Side-chain changes in an antibody Fv directed at a PqqD family protein

The surface covered by the binder on the target, a PqqD family protein from a Desulfobacterales bacterium, comprised a stretch of β-strand and the helices beside it. It presented exposed backbone, several hydrophobic side chains and a group of charged residues. All structures and outcomes described here were computational predictions, and none was measured in a laboratory.

Target sequence: MTLSDTTKVSVSDHTLTQNVRGETVMLNLDSECYFGLDKVGTRMWTVLCETESIQKAYETLKDRYDVAADVLRSDLVDFVEKMAGHGLLELHDK

Starting Fv: VH: EVQLQQSGAELVRPGALVKLSCKASGFTITDRFVHWVKQRPEQGLEWIGWIDPKFGFLIYDPRFRGKASITADTSSNTAYLQLSSLTSEDAAVYYCATSPPDRKRGMDYWGQGTTLTVSA VL: DIQMTQSPSSLFASLGGKVTITCKASQDISKRVAWFQHKPGKGPRLLIHYASTLAPGIPSRFSGSGSGRDYSFSISNLEPEDIATYYCLQSGDPSTFGGGTKLEIK

Residues were numbered sequentially along each chain, without an antibody numbering scheme. Each trial made one change to the incumbent, the best design up to that point, and was compared with it.

In trial 1, heavy I59G in CDR-H2 scored below the starting design. Heavy Ile59 had rested against target Cys33 and Phe35 on the strand. Glycine, which has no side chain, kept no consistent contact, and the Fv adopted a different pose. The isoleucine probably helped to position the loop in this design.

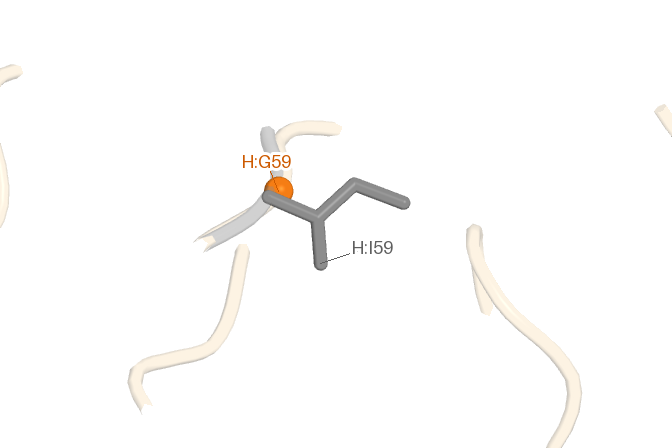
Heavy I59G, with the old binder laid onto the new pose and no target residue near enough to draw; close-ups show old side chains in gray, new ones in orange and target residues in blue. Dashes in these pictures mark polar contacts in a single prediction; only those that persist from model to model count as bonds in the text.

Trial 2 introduced heavy F57M, also in CDR-H2, and the modelled interaction became much weaker. Heavy Phe57 had sat among target Met26, Phe35, Leu37, Met83, His86 and Leu88, a largely hydrophobic patch between strand and helix. With methionine, the Fv could not be placed reliably. A flexible nonpolar chain was apparently a poor substitute for a flat, rigid ring.

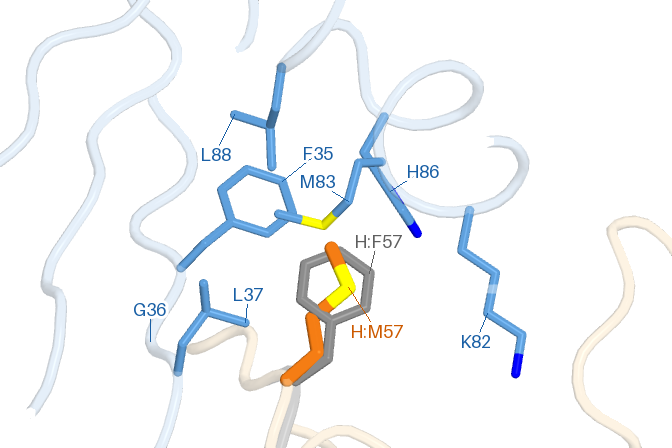
Heavy F57M, shown with target Phe35, Leu37, Met83, His86 and Leu88.

Heavy F57Y, in trial 3, scored far below the incumbent. Tyrosine preserved the ring and added only a hydroxyl, yet the pose changed, and the residue lay against target Thr42, Arg43 and Tyr65 instead of the hydrophobic patch. The original site may have offered that hydroxyl neither room nor a hydrogen-bonding partner.

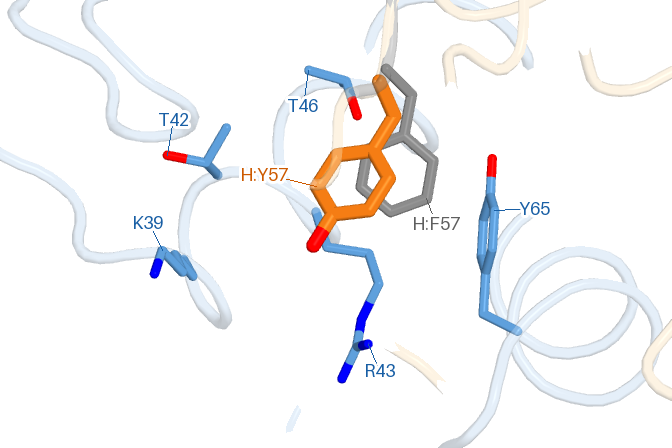
Heavy F57Y near target Thr42, Arg43 and Tyr65, with the old binder superimposed on the new pose.

The change in trial 4, heavy F57Q, was expected to reduce affinity sharply. The packing of the phenylalanine gave way to a complex with no dependable arrangement. Burying a polar amide among methionine and leucine side chains is generally costly, which could account for the result.

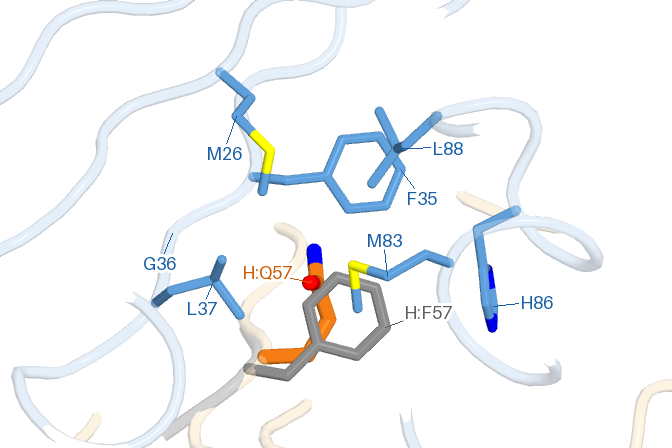
Heavy F57Q laid onto the earlier pose, with target Met26, Phe35, Leu37, Met83, His86 and Leu88.

With heavy F57V in trial 5, the modelled interaction weakened. The Fv shifted to another pose, in which valine met target Arg43 and Tyr65. Valine is hydrophobic but was probably too short to span the patch that phenylalanine had covered. The contacts did not explain why it cost less than the other replacements.

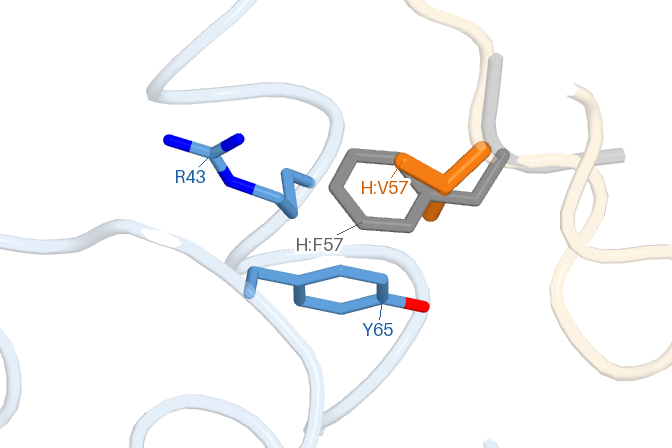
Heavy F57V beside target Arg43 and Tyr65, with the old binder overlaid on the new pose.

Trial 6 made light D93S in CDR-L3, which scored far below the incumbent. Light Asp93 had leaned on target Phe35 and formed a hydrogen bond to target His86. The serine variant had no well-defined binding mode, suggesting that a short, neutral hydroxyl could not stand in for the carboxylate next to the histidine.

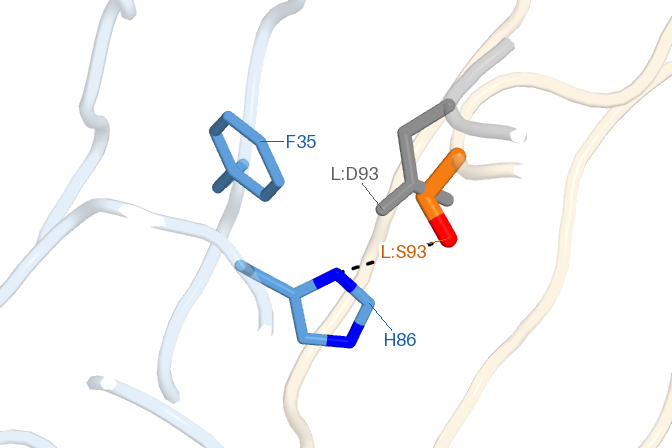
Light D93S, shown with target Phe35 and His86.

In trial 7, heavy F55I in CDR-H2 was expected to reduce affinity. Heavy Phe55 had contacted target Met44, Phe79 and Lys82 and shared a backbone hydrogen bond with target Asp38. Isoleucine kept Phe79 and Lys82 and reached target Asp75, but lost Met44 and that bond. Other contacts also disappeared, including that of heavy Trp50 with target His86, and heavy Asp52 came close to the like charge of target Asp78. The smaller, branched side chain seemed to unsettle the loop, despite new packing of heavy Phe33 and Phe57 against target Lys82.

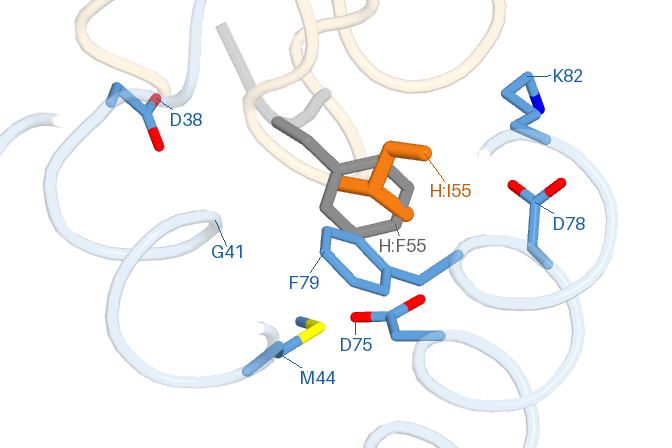
Heavy F55I among target Asp38, Met44, Asp75, Phe79 and Lys82.

Trial 8 made heavy R103Q in CDR-H3, which scored above the starting design and became the incumbent. Heavy Arg103 had only grazed target His86, and glutamine had no persistent partner. Heavy Phe55 and Gly56 each lost a hydrogen bond with target Asp38, and light Asp93 drew away from target Phe35, so the contacts did not explain the gain. One possibility was that a long, positively charged side chain without an acidic partner on the target had been a liability at the rim.

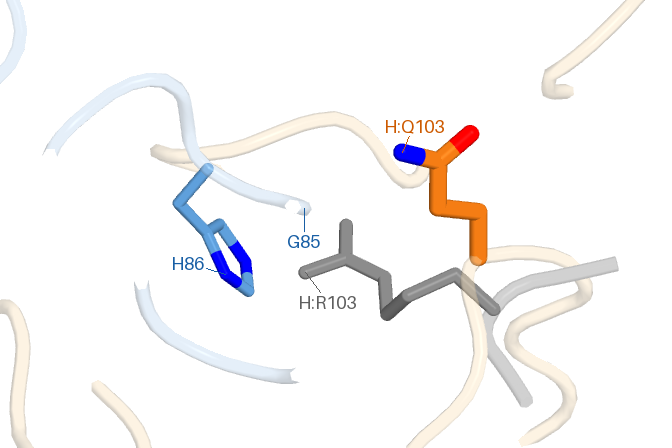
Heavy R103Q, shown with target Gly85 and His86.

Light D93L, in trial 9, left the modelled interaction much weaker. In this incumbent, light Asp93 made only marginal contact with target Cys33 and His86, yet with leucine no reliable pose emerged. Leucine resembles aspartate in its branching but is nonpolar, so shape alone was unlikely to be what the position required.

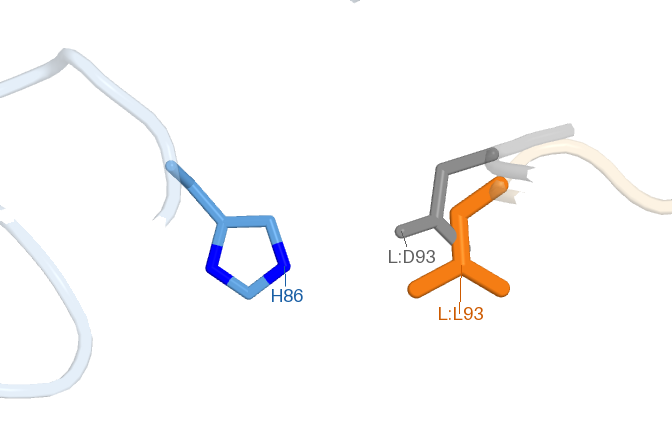
Light D93L laid onto the earlier pose, next to target His86.

In trial 10, heavy L58W in CDR-H2 was expected to enhance affinity, and it was carried forward alongside heavy R103Q. Heavy Leu58 had packed against target Gly36 and paired with it through a backbone hydrogen bond. Tryptophan retained both interactions and added contact with target Phe35. A glycine leaves the surface of a strand open, and the broad indole ring probably covered that region more fully.

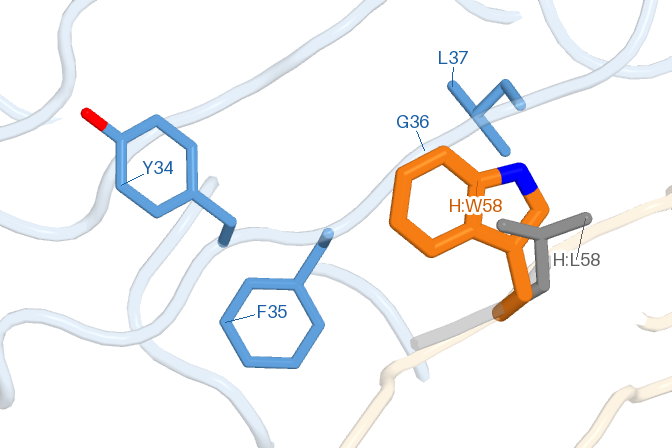
Heavy L58W alongside target Tyr34, Phe35, Gly36 and Leu37.

Trial 11 repeated heavy I59G, and the modelled interaction became stronger, making this variant the incumbent. The packing of isoleucine against target Cys33 and Phe35 was replaced by glancing contact with target Tyr34 and Phe35, and heavy Phe55 lost a backbone hydrogen bond with target Gly41. However, heavy Trp58 now reached target Tyr34, heavy Trp50 met target Phe35, and heavy Phe33 met target Lys82. Removing the side chain may have let these aromatic residues settle closer. The reversal from trial 1 showed a dependence on context. Neighbouring heavy Trp58 was a plausible cause, but heavy Gln103 had also been added in the meantime, and their roles were not separated.

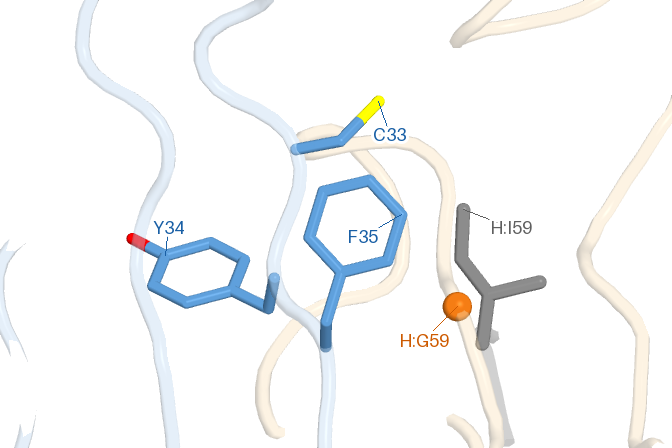
Heavy I59G, shown with target Cys33, Tyr34 and Phe35.

Heavy F55G scored far below the incumbent in trial 12. The phenylalanine had covered target Met44, Asp78, Phe79 and Lys82, whereas glycine merely brushed target Asp38 and Gly41. Heavy Pro101 also lost contact with target Lys82. Together with the milder loss for isoleucine in an earlier background, this suggested that the helical surface needed a bulky hydrophobic group.

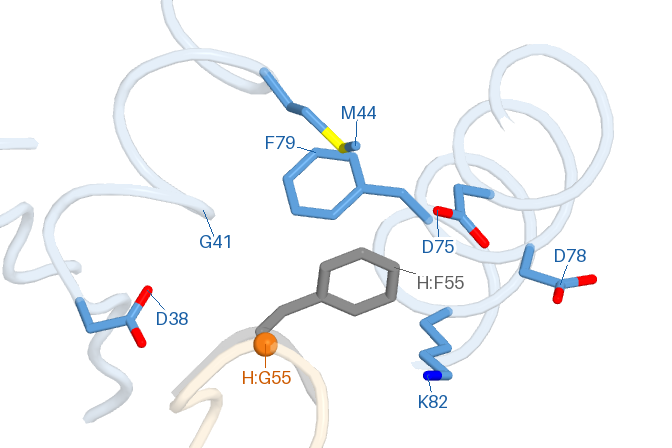
Heavy F55G among target Asp38, Gly41, Met44, Asp78, Phe79 and Lys82.

Trial 13 returned to light D93S, which was expected to reduce affinity greatly. Serine kept the contact with target Phe35 and the hydrogen bond to target His86, losing only the packing against that histidine. So small a difference did not account for so large a drop. Since every replacement at this position removed the negative charge, the carboxylate itself may have mattered.

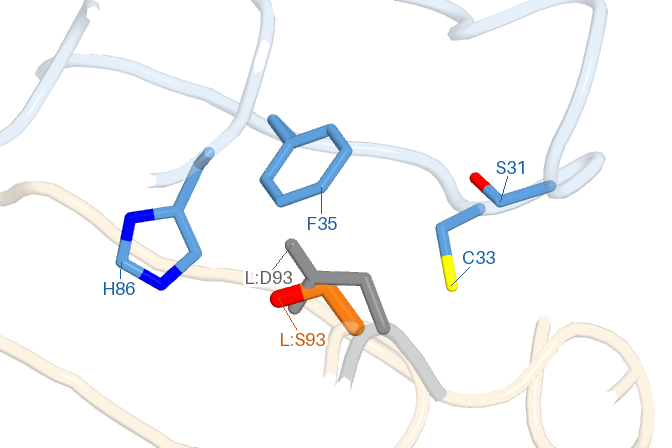
Light D93S near target Ser31, Cys33, Phe35 and His86.

In trial 14, heavy W58L restored the original leucine, and the modelled interaction weakened. Heavy Trp58 had by then extended across target Val25, Tyr34, Phe35 and Gly36, while leucine held only Gly36, with its backbone hydrogen bond intact. In the framework, heavy Pro62 parted from target Cys33 and heavy Arg65 lost its hydrogen bond to target Tyr34. A new contact between heavy Gln103 and target His86 did not compensate. This supported the inference that tryptophan helped by covering more of the strands.

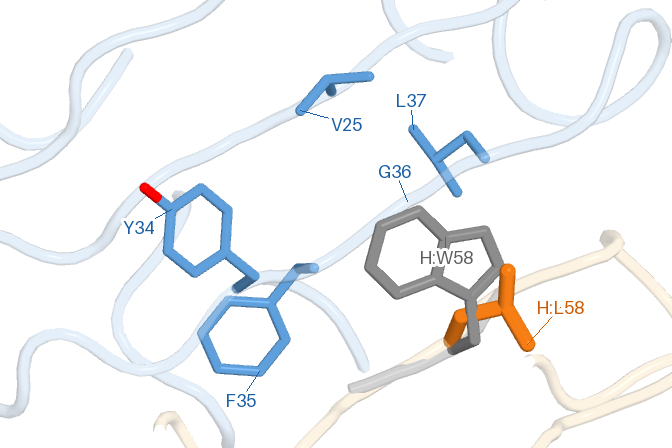
Heavy W58L alongside target Val25, Tyr34, Phe35 and Gly36.

Heavy Q103S, in trial 15, scored about level with the incumbent, and glutamine was retained. Heavy Gln103 had only skimmed target Gly85 and His86, and serine made no lasting contact. This peripheral position appeared to accept either neutral polar residue.

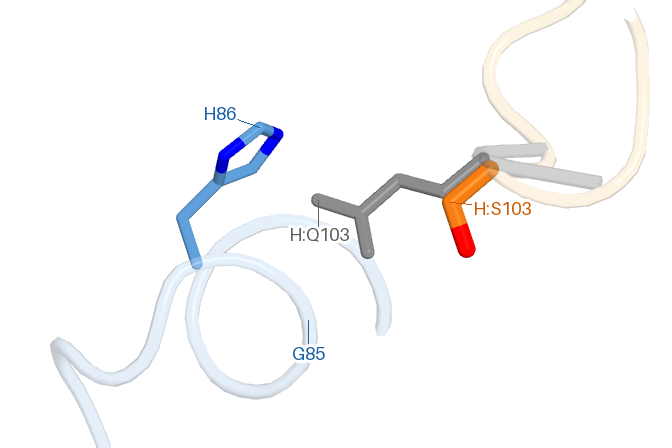
Heavy Q103S, shown with target Gly85 and His86.

Trial 16 introduced light P94M in CDR-L3, and the variant scored below the incumbent. Light Pro94 had rested on target Cys33, and methionine contacted both Cys33 and Phe35. Heavy Phe55 regained its backbone hydrogen bond with target Gly41, while heavy Pro62 lost contact with target Glu32. The added contacts brought no net benefit, perhaps because proline had restrained the loop that presented light Asp93.

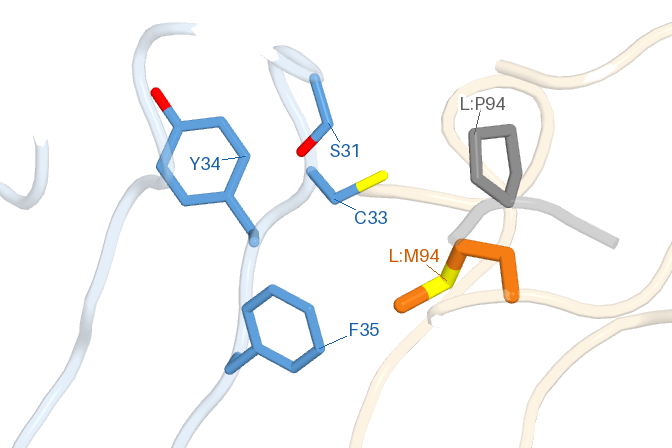
Light P94M near target Ser31, Cys33, Tyr34 and Phe35.

The best design overall was the one from trial 11, carrying heavy L58W, I59G and R103Q with an unchanged light chain. It scored far above the starting design, and its interface was predicted with confidence.

Final Fv: VH: EVQLQQSGAELVRPGALVKLSCKASGFTITDRFVHWVKQRPEQGLEWIGWIDPKFGFWGYDPRFRGKASITADTSSNTAYLQLSSLTSEDAAVYYCATSPPDQKRGMDYWGQGTTLTVSA VL: DIQMTQSPSSLFASLGGKVTITCKASQDISKRVAWFQHKPGKGPRLLIHYASTLAPGIPSRFSGSGSGRDYSFSISNLEPEDIATYYCLQSGDPSTFGGGTKLEIK

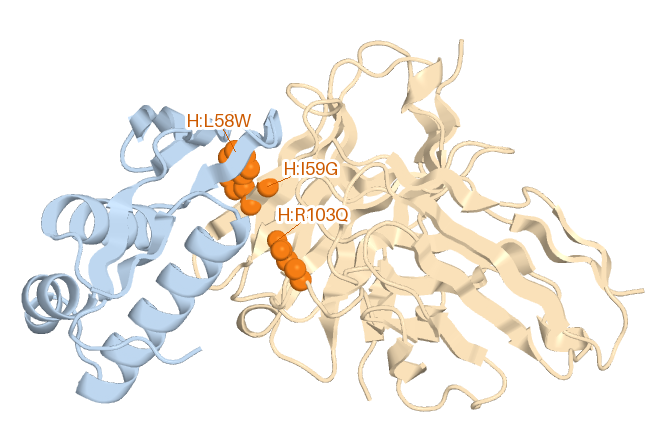
The whole final complex, with the target in pale blue, the binder in pale orange and the side chains that differ from the start as orange spheres.

Taken together, the predictions favored an interface carried by the aromatic residues of CDR-H2. Heavy Phe57 filled the hydrophobic patch around target Phe35, Leu37, Met83 and Leu88, heavy Phe55 covered the helices at target Met44 and Phe79, and heavy Trp58 lay across the strands. Backbone hydrogen bonds joined heavy Gly56, Trp58 and Tyr60 to target Asp38, Gly36 and Tyr34, respectively. Salt bridges linked heavy Asp52 to target Lys82 and heavy Lys54 to target Asp75 and Asp78, although neither binder residue was varied.

The predictions also favored aspartate at light 93 beside target His86, proline at light 94, and a neutral polar residue over arginine at heavy 103. Glycine at heavy 59 was preferred only once heavy Trp58 and Gln103 were present. The changes to avoid, on this evidence, were smaller side chains at heavy 55 or 58, methionine at light 94, loss of the carboxylate at light 93, and replacement of heavy Phe57, even by tyrosine.